Antibody variants against an N-acetylmuramoyl-L-alanine amidase

The site on this N-acetylmuramoyl-L-alanine amidase from Prevotellaceae posed a mixed chemical problem. Its helices and loops presented basic side chains, exposed backbone groups, and proline and aromatic rings, so a binder had to accommodate charge, hydrogen bonding and nonpolar surface together. Variants of an antibody Fv were compared at this site. All structures were computed, and each outcome was a prediction drawn from the score of a modeled interface, not a measurement.

Target sequence: MRQSQYMSANDIKYLVLHCSASRCNEDYSVEQLRRDHKARGFYDIGYHFYIRKDGTMTQHRMLLEVGAHARPYNRCSIGICYEGGLDEQGKPCNTMTTEQETRLIDLFRNLKILFPKAKIVGHRDLPGTTPKECPCLDTGSWAAHHHLD

Starting design: VH: QVQLVESGGGVVRPGRSLRLSCAASGFALQYFSMNWVRQAPGKGLEWVAYINKDGNEKYYRDSVKGRFTISRDDSKNTLYLQMNSLRTEDTAVYYCARAAQDDPNGDGEDRDLDVWGLGTTVTVSS VL: DIVMTQSPLSLSVTPGEPASISCRSSQSLYNEAGGNQLDWYLQKPGHSPQLLIYLASYRESGVPDRFSGSGSGTEYTLKISRVEAEDVGVYYCMQALEVRVTFGQGTKLEIK

A model of the two together, with the target as the first chain:
Amino acid sequence: MRQSQYMSANDIKYLVLHCSASRCNEDYSVEQLRRDHKARGFYDIGYHFYIRKDGTMTQHRMLLEVGAHARPYNRCSIGICYEGGLDEQGKPCNTMTTEQETRLIDLFRNLKILFPKAKIVGHRDLPGTTPKECPCLDTGSWAAHHHLD
Amino acid sequence: QVQLVESGGGVVRPGRSLRLSCAASGFALQYFSMNWVRQAPGKGLEWVAYINKDGNEKYYRDSVKGRFTISRDDSKNTLYLQMNSLRTEDTAVYYCARAAQDDPNGDGEDRDLDVWGLGTTVTVSS
Amino acid sequence: DIVMTQSPLSLSVTPGEPASISCRSSQSLYNEAGGNQLDWYLQKPGHSPQLLIYLASYRESGVPDRFSGSGSGTEYTLKISRVEAEDVGVYYCMQALEVRVTFGQGTKLEIK
Repeated sequence: MRQSQYMSANDIKYLVLHCSASRCNEDYSVEQLRRDHKARGFYDIGYHFYIRKDGTMTQHRMLLEVGAHARPYNRCSIGICYEGGLDEQGKPCNTMTTEQETRLIDLFRNLKILFPKAKIVGHRDLPGTTPKECPCLDTGSWAAHHHLD
Repeated sequence: QVQLVESGGGVVRPGRSLRLSCAASGFALQYFSMNWVRQAPGKGLEWVAYINKDGNEKYYRDSVKGRFTISRDDSKNTLYLQMNSLRTEDTAVYYCARAAQDDPNGDGEDRDLDVWGLGTTVTVSS
Repeated sequence: DIVMTQSPLSLSVTPGEPASISCRSSQSLYNEAGGNQLDWYLQKPGHSPQLLIYLASYRESGVPDRFSGSGSGTEYTLKISRVEAEDVGVYYCMQALEVRVTFGQGTKLEIK
């Protein structure tokens, strides 16, 4: 039995947007995500929330449960992943659908109410992390455009 | 649980070859870059070779370049080190080590060595 | 290659007392995207090395909080606030800035 680790609400510094790095014309199901994260050695899906291309949202960790999505920030963050991030040729691209955007706006608004000091960032924007494309969009500009910060 | 186990070490004469294997369990090797690190008797740690997760980038310390080949077979969850033209100065315990991964979609990598094998001993003597 | 220099190379400590190990690199280990790329490893007698600290100051899972790391650029320190018998072994710093990772010489910690 895995022992879950928990953080306090005051520990939450970041609300981190991810993409699944899957092609926009392919499905990346919750079950495939679970298989891939288990294959990396995670107990289960490392994100707190996953948003499918049609806007369907699933929750995989309790809000204060430590995630597995952004080392070393897992103990101070909530991970939110949208399905996509690659175009049909596998190149990094903002593939967020209208349905995903609507869901993410609502989710981030609610999370900001619960964690008003937490900053909305993309995975690639976290200080001191390795260079990467995830979430394949400019999260800061997106959040500012929707008045989420 | 996450584990790495090396095998294939032994005692050989200079100029001979050995192939080391590193069996991974508890995780899929395909998601991780991998390293070989060695430790001569009574000495410190010395990096030997690196292979990225795709298998298309390989790097070696200068003293083994052209003699050693790192490879991976992700379908067998196994890392290899082919060691040709062995020299007495290659005598060491050889560890395989996994590079940490902080990106679940595999877009980036850390170079921290978060999982180490048990080690296998290679002795090269006349 | 980046040269890593540790001091002291040997340390004898009374149980319950603090210990401090220094590591210096021949060039800055700071990467704007990746931070200070300095690790600390412990090799206990008869065991393989284990990661203690990464990114200069983050403890790996399962590492007791009596271990702490600090530093930036070319100078780094590992501290043990109260040494215990299980802390015996050889401590290595390692630069993780380049693929060709390099280790310090090691610091042997013993209990007196």

Numbering runs sequentially along each chain and follows no antibody scheme. Antibody residues are marked heavy or light, and unmarked residues belong to the target.

Trial 1 made heavy E109→L in CDR-H3, where the glutamate only grazed T130. The mutation was predicted to be deleterious, and the starting design was retained. The variant could not be placed on the target with confidence, so its contacts offered no explanation.

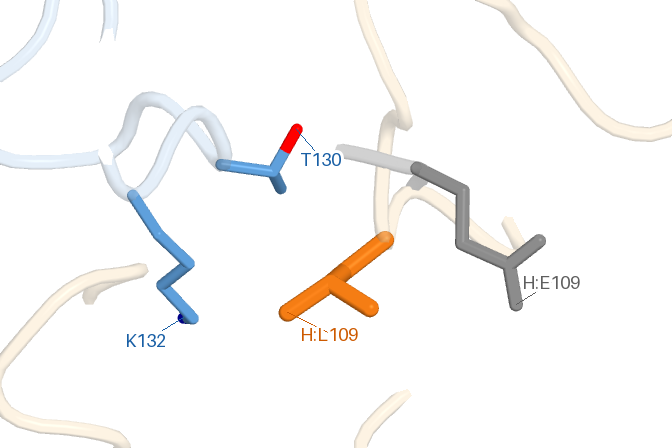
Heavy E109→L is shown near T130 and K132, with the old side chain gray, the new one orange and target residues blue. These views use one predicted model apiece and draw its polar contacts as dashes; the text counts only contacts that most of the models share.

Trial 2 introduced light G34→R in CDR-L1, at a glycine in marginal contact with G128 and T129. This variant was far superior by the score and became the best design so far. The arginine hydrogen bonded to the G128 backbone and lay against G128, T129 and T130. Heavy D102 also gained contacts with this loop, and heavy Q101 bonded to R40. A long hydrogen bond donor probably bridged a gap that glycine had left open.

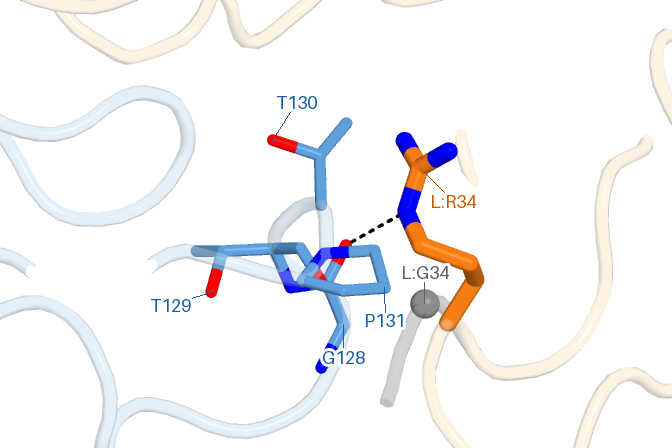
Light G34→R is shown with target G128, T129, T130 and P131.

In trial 3, light Y58→F removed the hydroxyl from a CDR-L2 tyrosine that rested on P72. The change was predicted to be beneficial and was carried forward. Phenylalanine met both P72 and Y73, while light L55 gained contact with G128. The ring may have settled more easily on this patch without a polar group to accommodate.

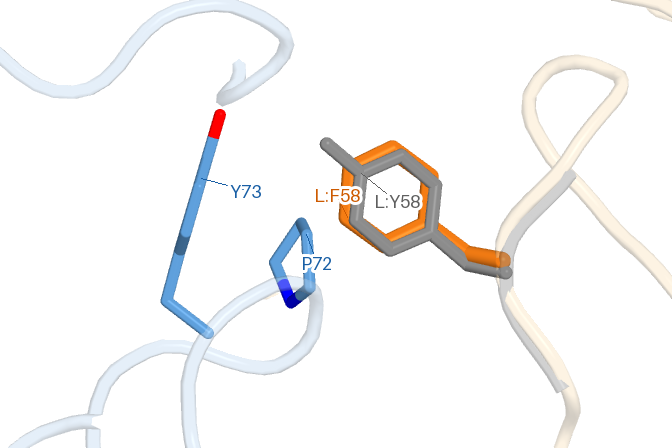
Light Y58→F appears beside target P72 and Y73.

Trial 4 tested heavy A28→P in CDR-H1, where alanine touched A39 and shared a backbone-to-backbone hydrogen bond with it. The result was far inferior by the score and was discarded. No reliable pose emerged. Proline lacks an amide hydrogen and restricts the backbone, so disruption of the pairing with A39 was a plausible but unconfirmed cause.

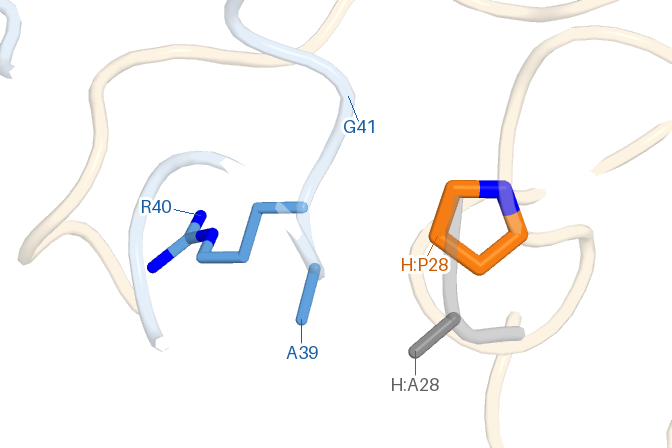
Heavy A28→P is drawn with target A39, R40 and G41.

Trial 5 applied heavy E109→L to the best design so far, in which the glutamate still only brushed T130. Again the mutation was predicted to be deleterious and was dropped. Leucine found no stable contact. Although heavy D102 gained a backbone bond with R71, heavy A100 and heavy D112 lost their packing against that residue, and heavy P104 left Y47. The effect was probably indirect, through the conformation of CDR-H3.

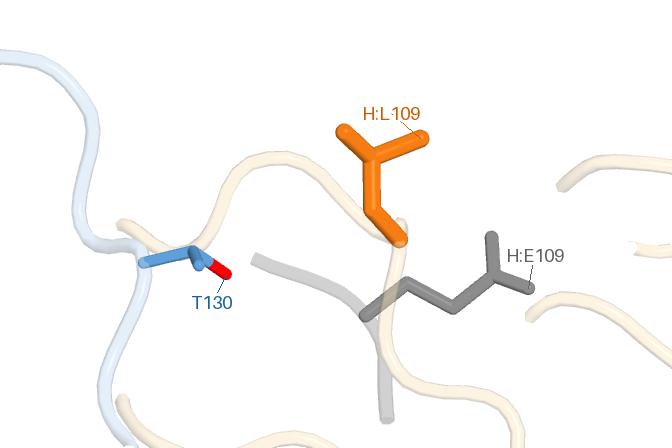
Heavy E109→L is shown near target T130.

Trial 6, light F58→L, replaced the ring lying against P72 and Y73 with an aliphatic side chain. By the score it was inferior, so phenylalanine stayed. Leucine kept P72 but not Y73, and light R34 no longer packed against G128. Leucine may have fitted this patch less well, although the cause was not isolated.

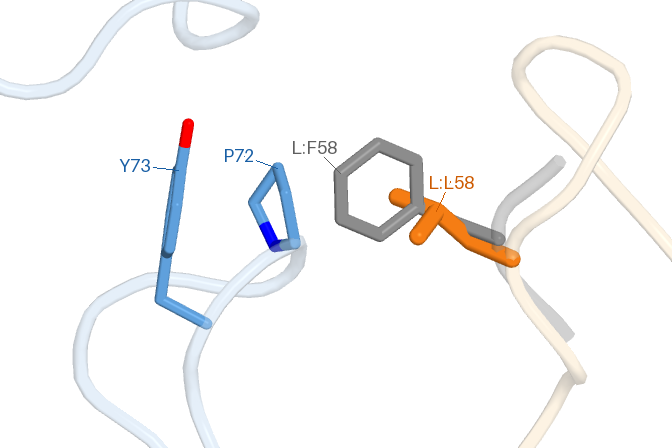
Light F58→L appears with target P72 and Y73.

In trial 7, light R34→S shortened the residue that bonded to the G128 backbone and lay along G128 to T130. The mutation was predicted to be strongly deleterious and was rejected. Serine scarcely reached G128 and T129, and heavy D102 lost its packing and backbone bond with T130. Together with the glycine result, this suggested that the position needed reach, which a small polar group could not supply.

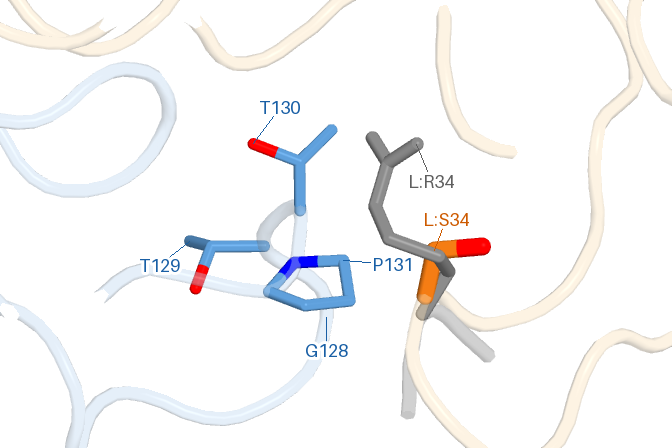
Light R34→S is drawn beside target G128 through P131.

Trial 8 placed heavy R98→F at the base of CDR-H3, where arginine made only glancing contact with R40. The variant was inferior by the score and was not kept. Phenylalanine had no persistent target contact, while heavy D102 traded its hydrogen bonds with T130 for others with H69 and N74. The aromatic ring may have shifted the loop from its base.

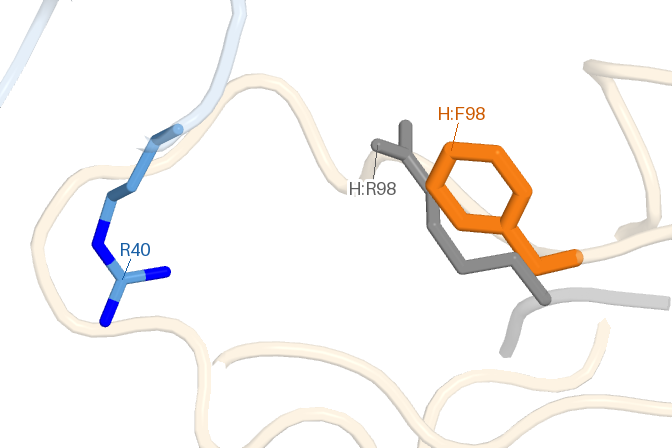
Heavy R98→F is shown with target R40.

Trial 9 introduced light A33→K in CDR-L1, where alanine by then only skimmed G128 and T129. Predicted to be beneficial, the mutation joined the best design so far. Lysine hydrogen bonded to the backbones of R124 and L126 and to T129, and its own backbone paired with that of G128. Heavy D103 gained a bond to R40, though light R34 lost its packing against G128. The long, positive side chain probably suited the exposed carbonyls where the target helix ended.

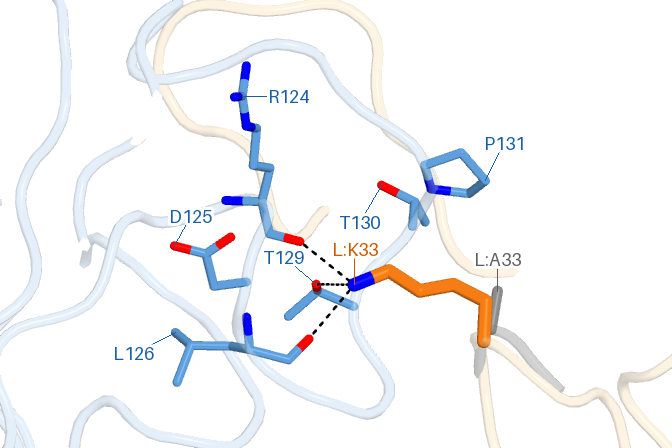
Light A33→K appears with target R124, D125, L126, T129, T130 and P131.

In trial 10, heavy R98→K exchanged the arginine at the fringe of R40 for another basic residue. The exchange was predicted to be neutral, and arginine remained. Like phenylalanine, lysine made no lasting target contact, which suggested that a flexible, positive side chain here mattered mainly to the antibody's own structure.

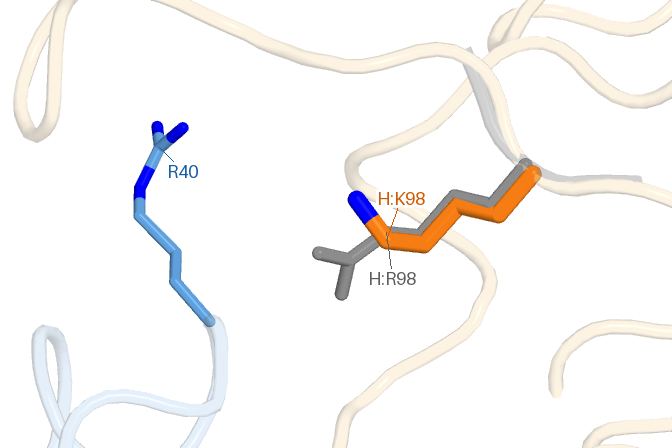
Heavy R98→K is drawn near target R40.

Trial 11 made heavy D110→T in CDR-H3, replacing an aspartate that formed a salt bridge with R71. The variant was superior by the score and was adopted. Threonine only lightly touched R71 and T130, and hydrogen bonds from heavy Q101 to R40 and from light S61 to Q5 disappeared. These contacts did not explain the gain. With heavy D112 and light E60 also near R71, removing an acid may have eased crowding of negative charge.

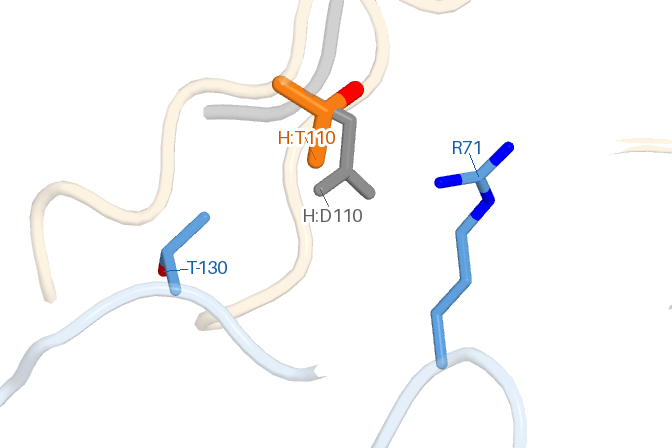
Heavy D110→T is shown with target R71 and T130.

Trial 12 tested heavy D112→Y at a CDR-H3 aspartate that both packed against R71 and formed a salt bridge with it. The mutation was predicted to be deleterious and was set aside. Tyrosine preserved the packing without the charge pair, and the positive heavy R98 now lay close to R71. The aspartate had probably offset the repulsion between these arginines.

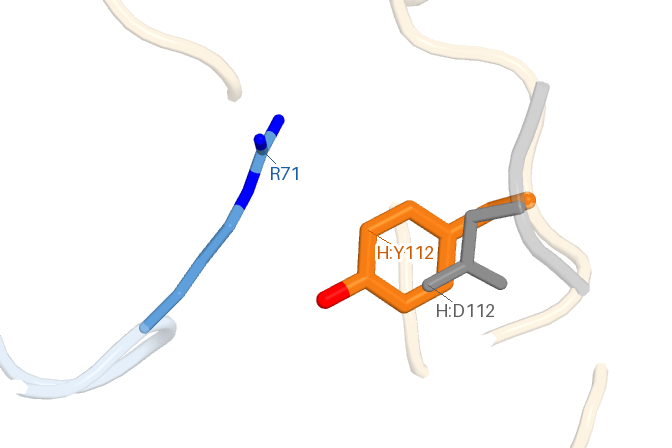
Heavy D112→Y appears beside target R71.

In trial 13, heavy G108→L added bulk to a CDR-H3 glycine in faint contact with T130. This design was far inferior by the score, and glycine was kept. Leucine packed against T130 and P131, but heavy D102 lost its salt bridge with K132 and its bond to H123, and heavy D103 lost its bond to R40. The new packing apparently came at the cost of a loop shape that glycine had allowed.

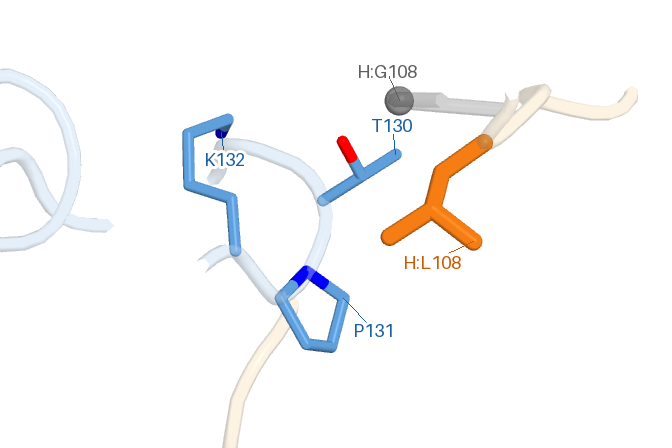
Heavy G108→L is drawn with target T130, P131 and K132.

Trial 14 made heavy F27→H in CDR-H1, where the ring sat at the edge of A39, R40 and G41. The score was essentially unchanged, and the mutation was not retained. Histidine made the same marginal contacts, suggesting that neither ring contributed much directly.

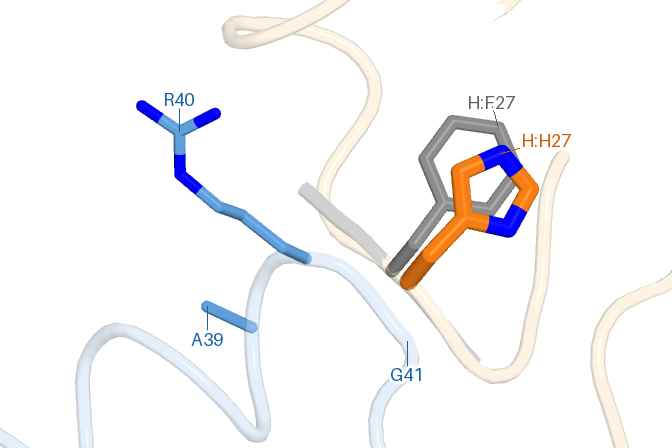
Heavy F27→H is shown near target A39, R40 and G41.

Trial 15, light E60→D, shortened a CDR-L2 acid that formed a salt bridge with R71. It was predicted to be neutral, so glutamate stayed. Aspartate gave up the bridge and merely grazed R75. This charge pair seemed dispensable, perhaps because heavy D112 remained to partner R71.

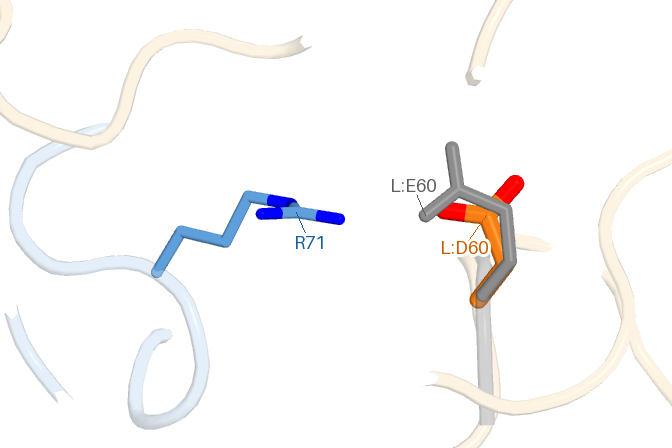
Light E60→D appears with target R71.

In trial 16, light F58→V put a small, branched residue in place of the ring contacting P72 and Y73. The variant was about level by the score and was not adopted. Valine touched only P72, while light R34 lost its bond to G128 and light E60 its bridge to R71. The contacts did not explain why valine was tolerated when leucine, in an earlier background, was not, since both lost Y73.

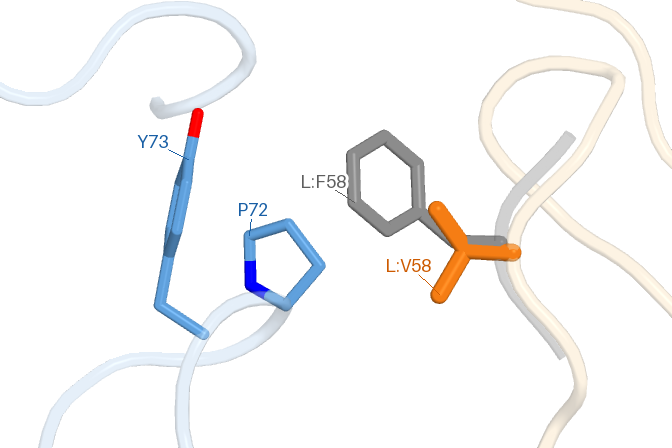
Light F58→V is drawn beside target P72 and Y73.

Trial 17 introduced heavy G106→E in CDR-H3, at a glycine whose backbone hydrogen bonded to R40. The mutation was predicted to be deleterious and was rejected. Glutamate rested against A21, but neither it nor heavy D103 kept the bond to R40, and heavy N105 lost bonds to S20 and Y28. A side chain here probably displaced the tip of the loop.

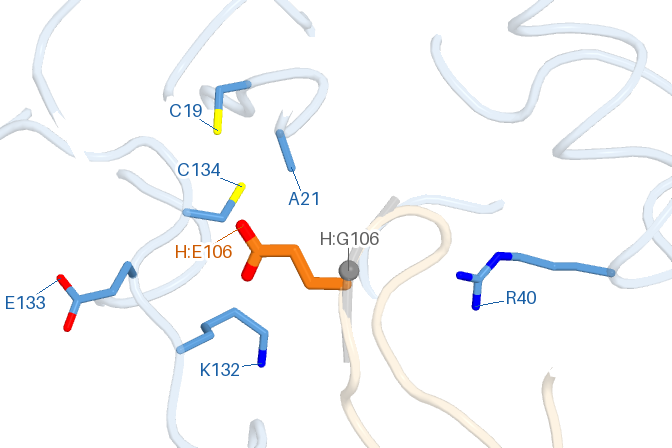
Heavy G106→E is shown with target C19, A21, R40, K132, E133 and C134.

The best design overall was that of trial 11, which combined heavy D110→T with light A33→K/G34→R/Y58→F. It was far superior to the start by the score, and its interface was modeled with confidence.

Final design: VH: QVQLVESGGGVVRPGRSLRLSCAASGFALQYFSMNWVRQAPGKGLEWVAYINKDGNEKYYRDSVKGRFTISRDDSKNTLYLQMNSLRTEDTAVYYCARAAQDDPNGDGETRDLDVWGLGTTVTVSS VL: DIVMTQSPLSLSVTPGEPASISCRSSQSLYNEKRGNQLDWYLQKPGHSPQLLIYLASFRESGVPDRFSGSGSGTEYTLKISRVEAEDVGVYYCMQALEVRVTFGQGTKLEIK

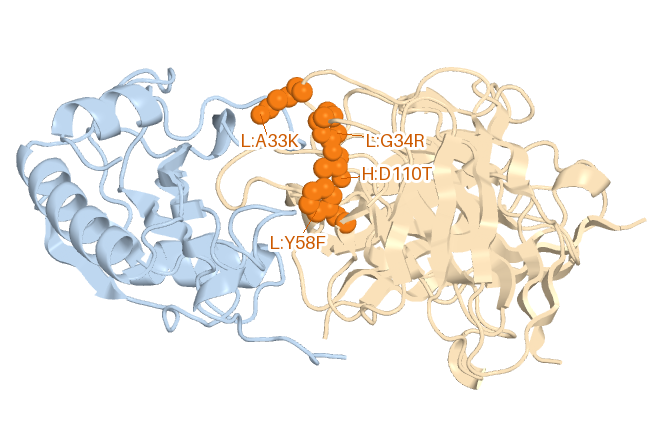
The whole final complex is shown with the target pale blue, the binder pale orange and the side chains that differ from the start as orange spheres.

Overall, the predictions favored an interface carried by CDR-H3 and supported by the light chain. Heavy D102 through heavy G106 engaged R40, Y47, H123, T130 and K132, with an acid at heavy 102 to meet K132 and an asparagine at heavy 105 to bond with Y28, H37 and Y47. Long, basic side chains were favored at light 33 and 34, where they reached the target backbone from R124 to G128. R71 was best served by an acid at heavy 112, whereas threonine was preferred at heavy 110 and the bridge from light 60 appeared optional. Against P72, light 58 favored phenylalanine over tyrosine or leucine, although valine did about as well.

The predictions also favored keeping alanine at heavy 28 for backbone pairing with A39, a basic residue at heavy 98, glutamate at heavy 109 and glycine at heavy 106 and 108. They argued against proline at heavy 28, a small residue at light 34, and bulky replacements in CDR-H3 that disturbed its existing contacts, even where they added new ones.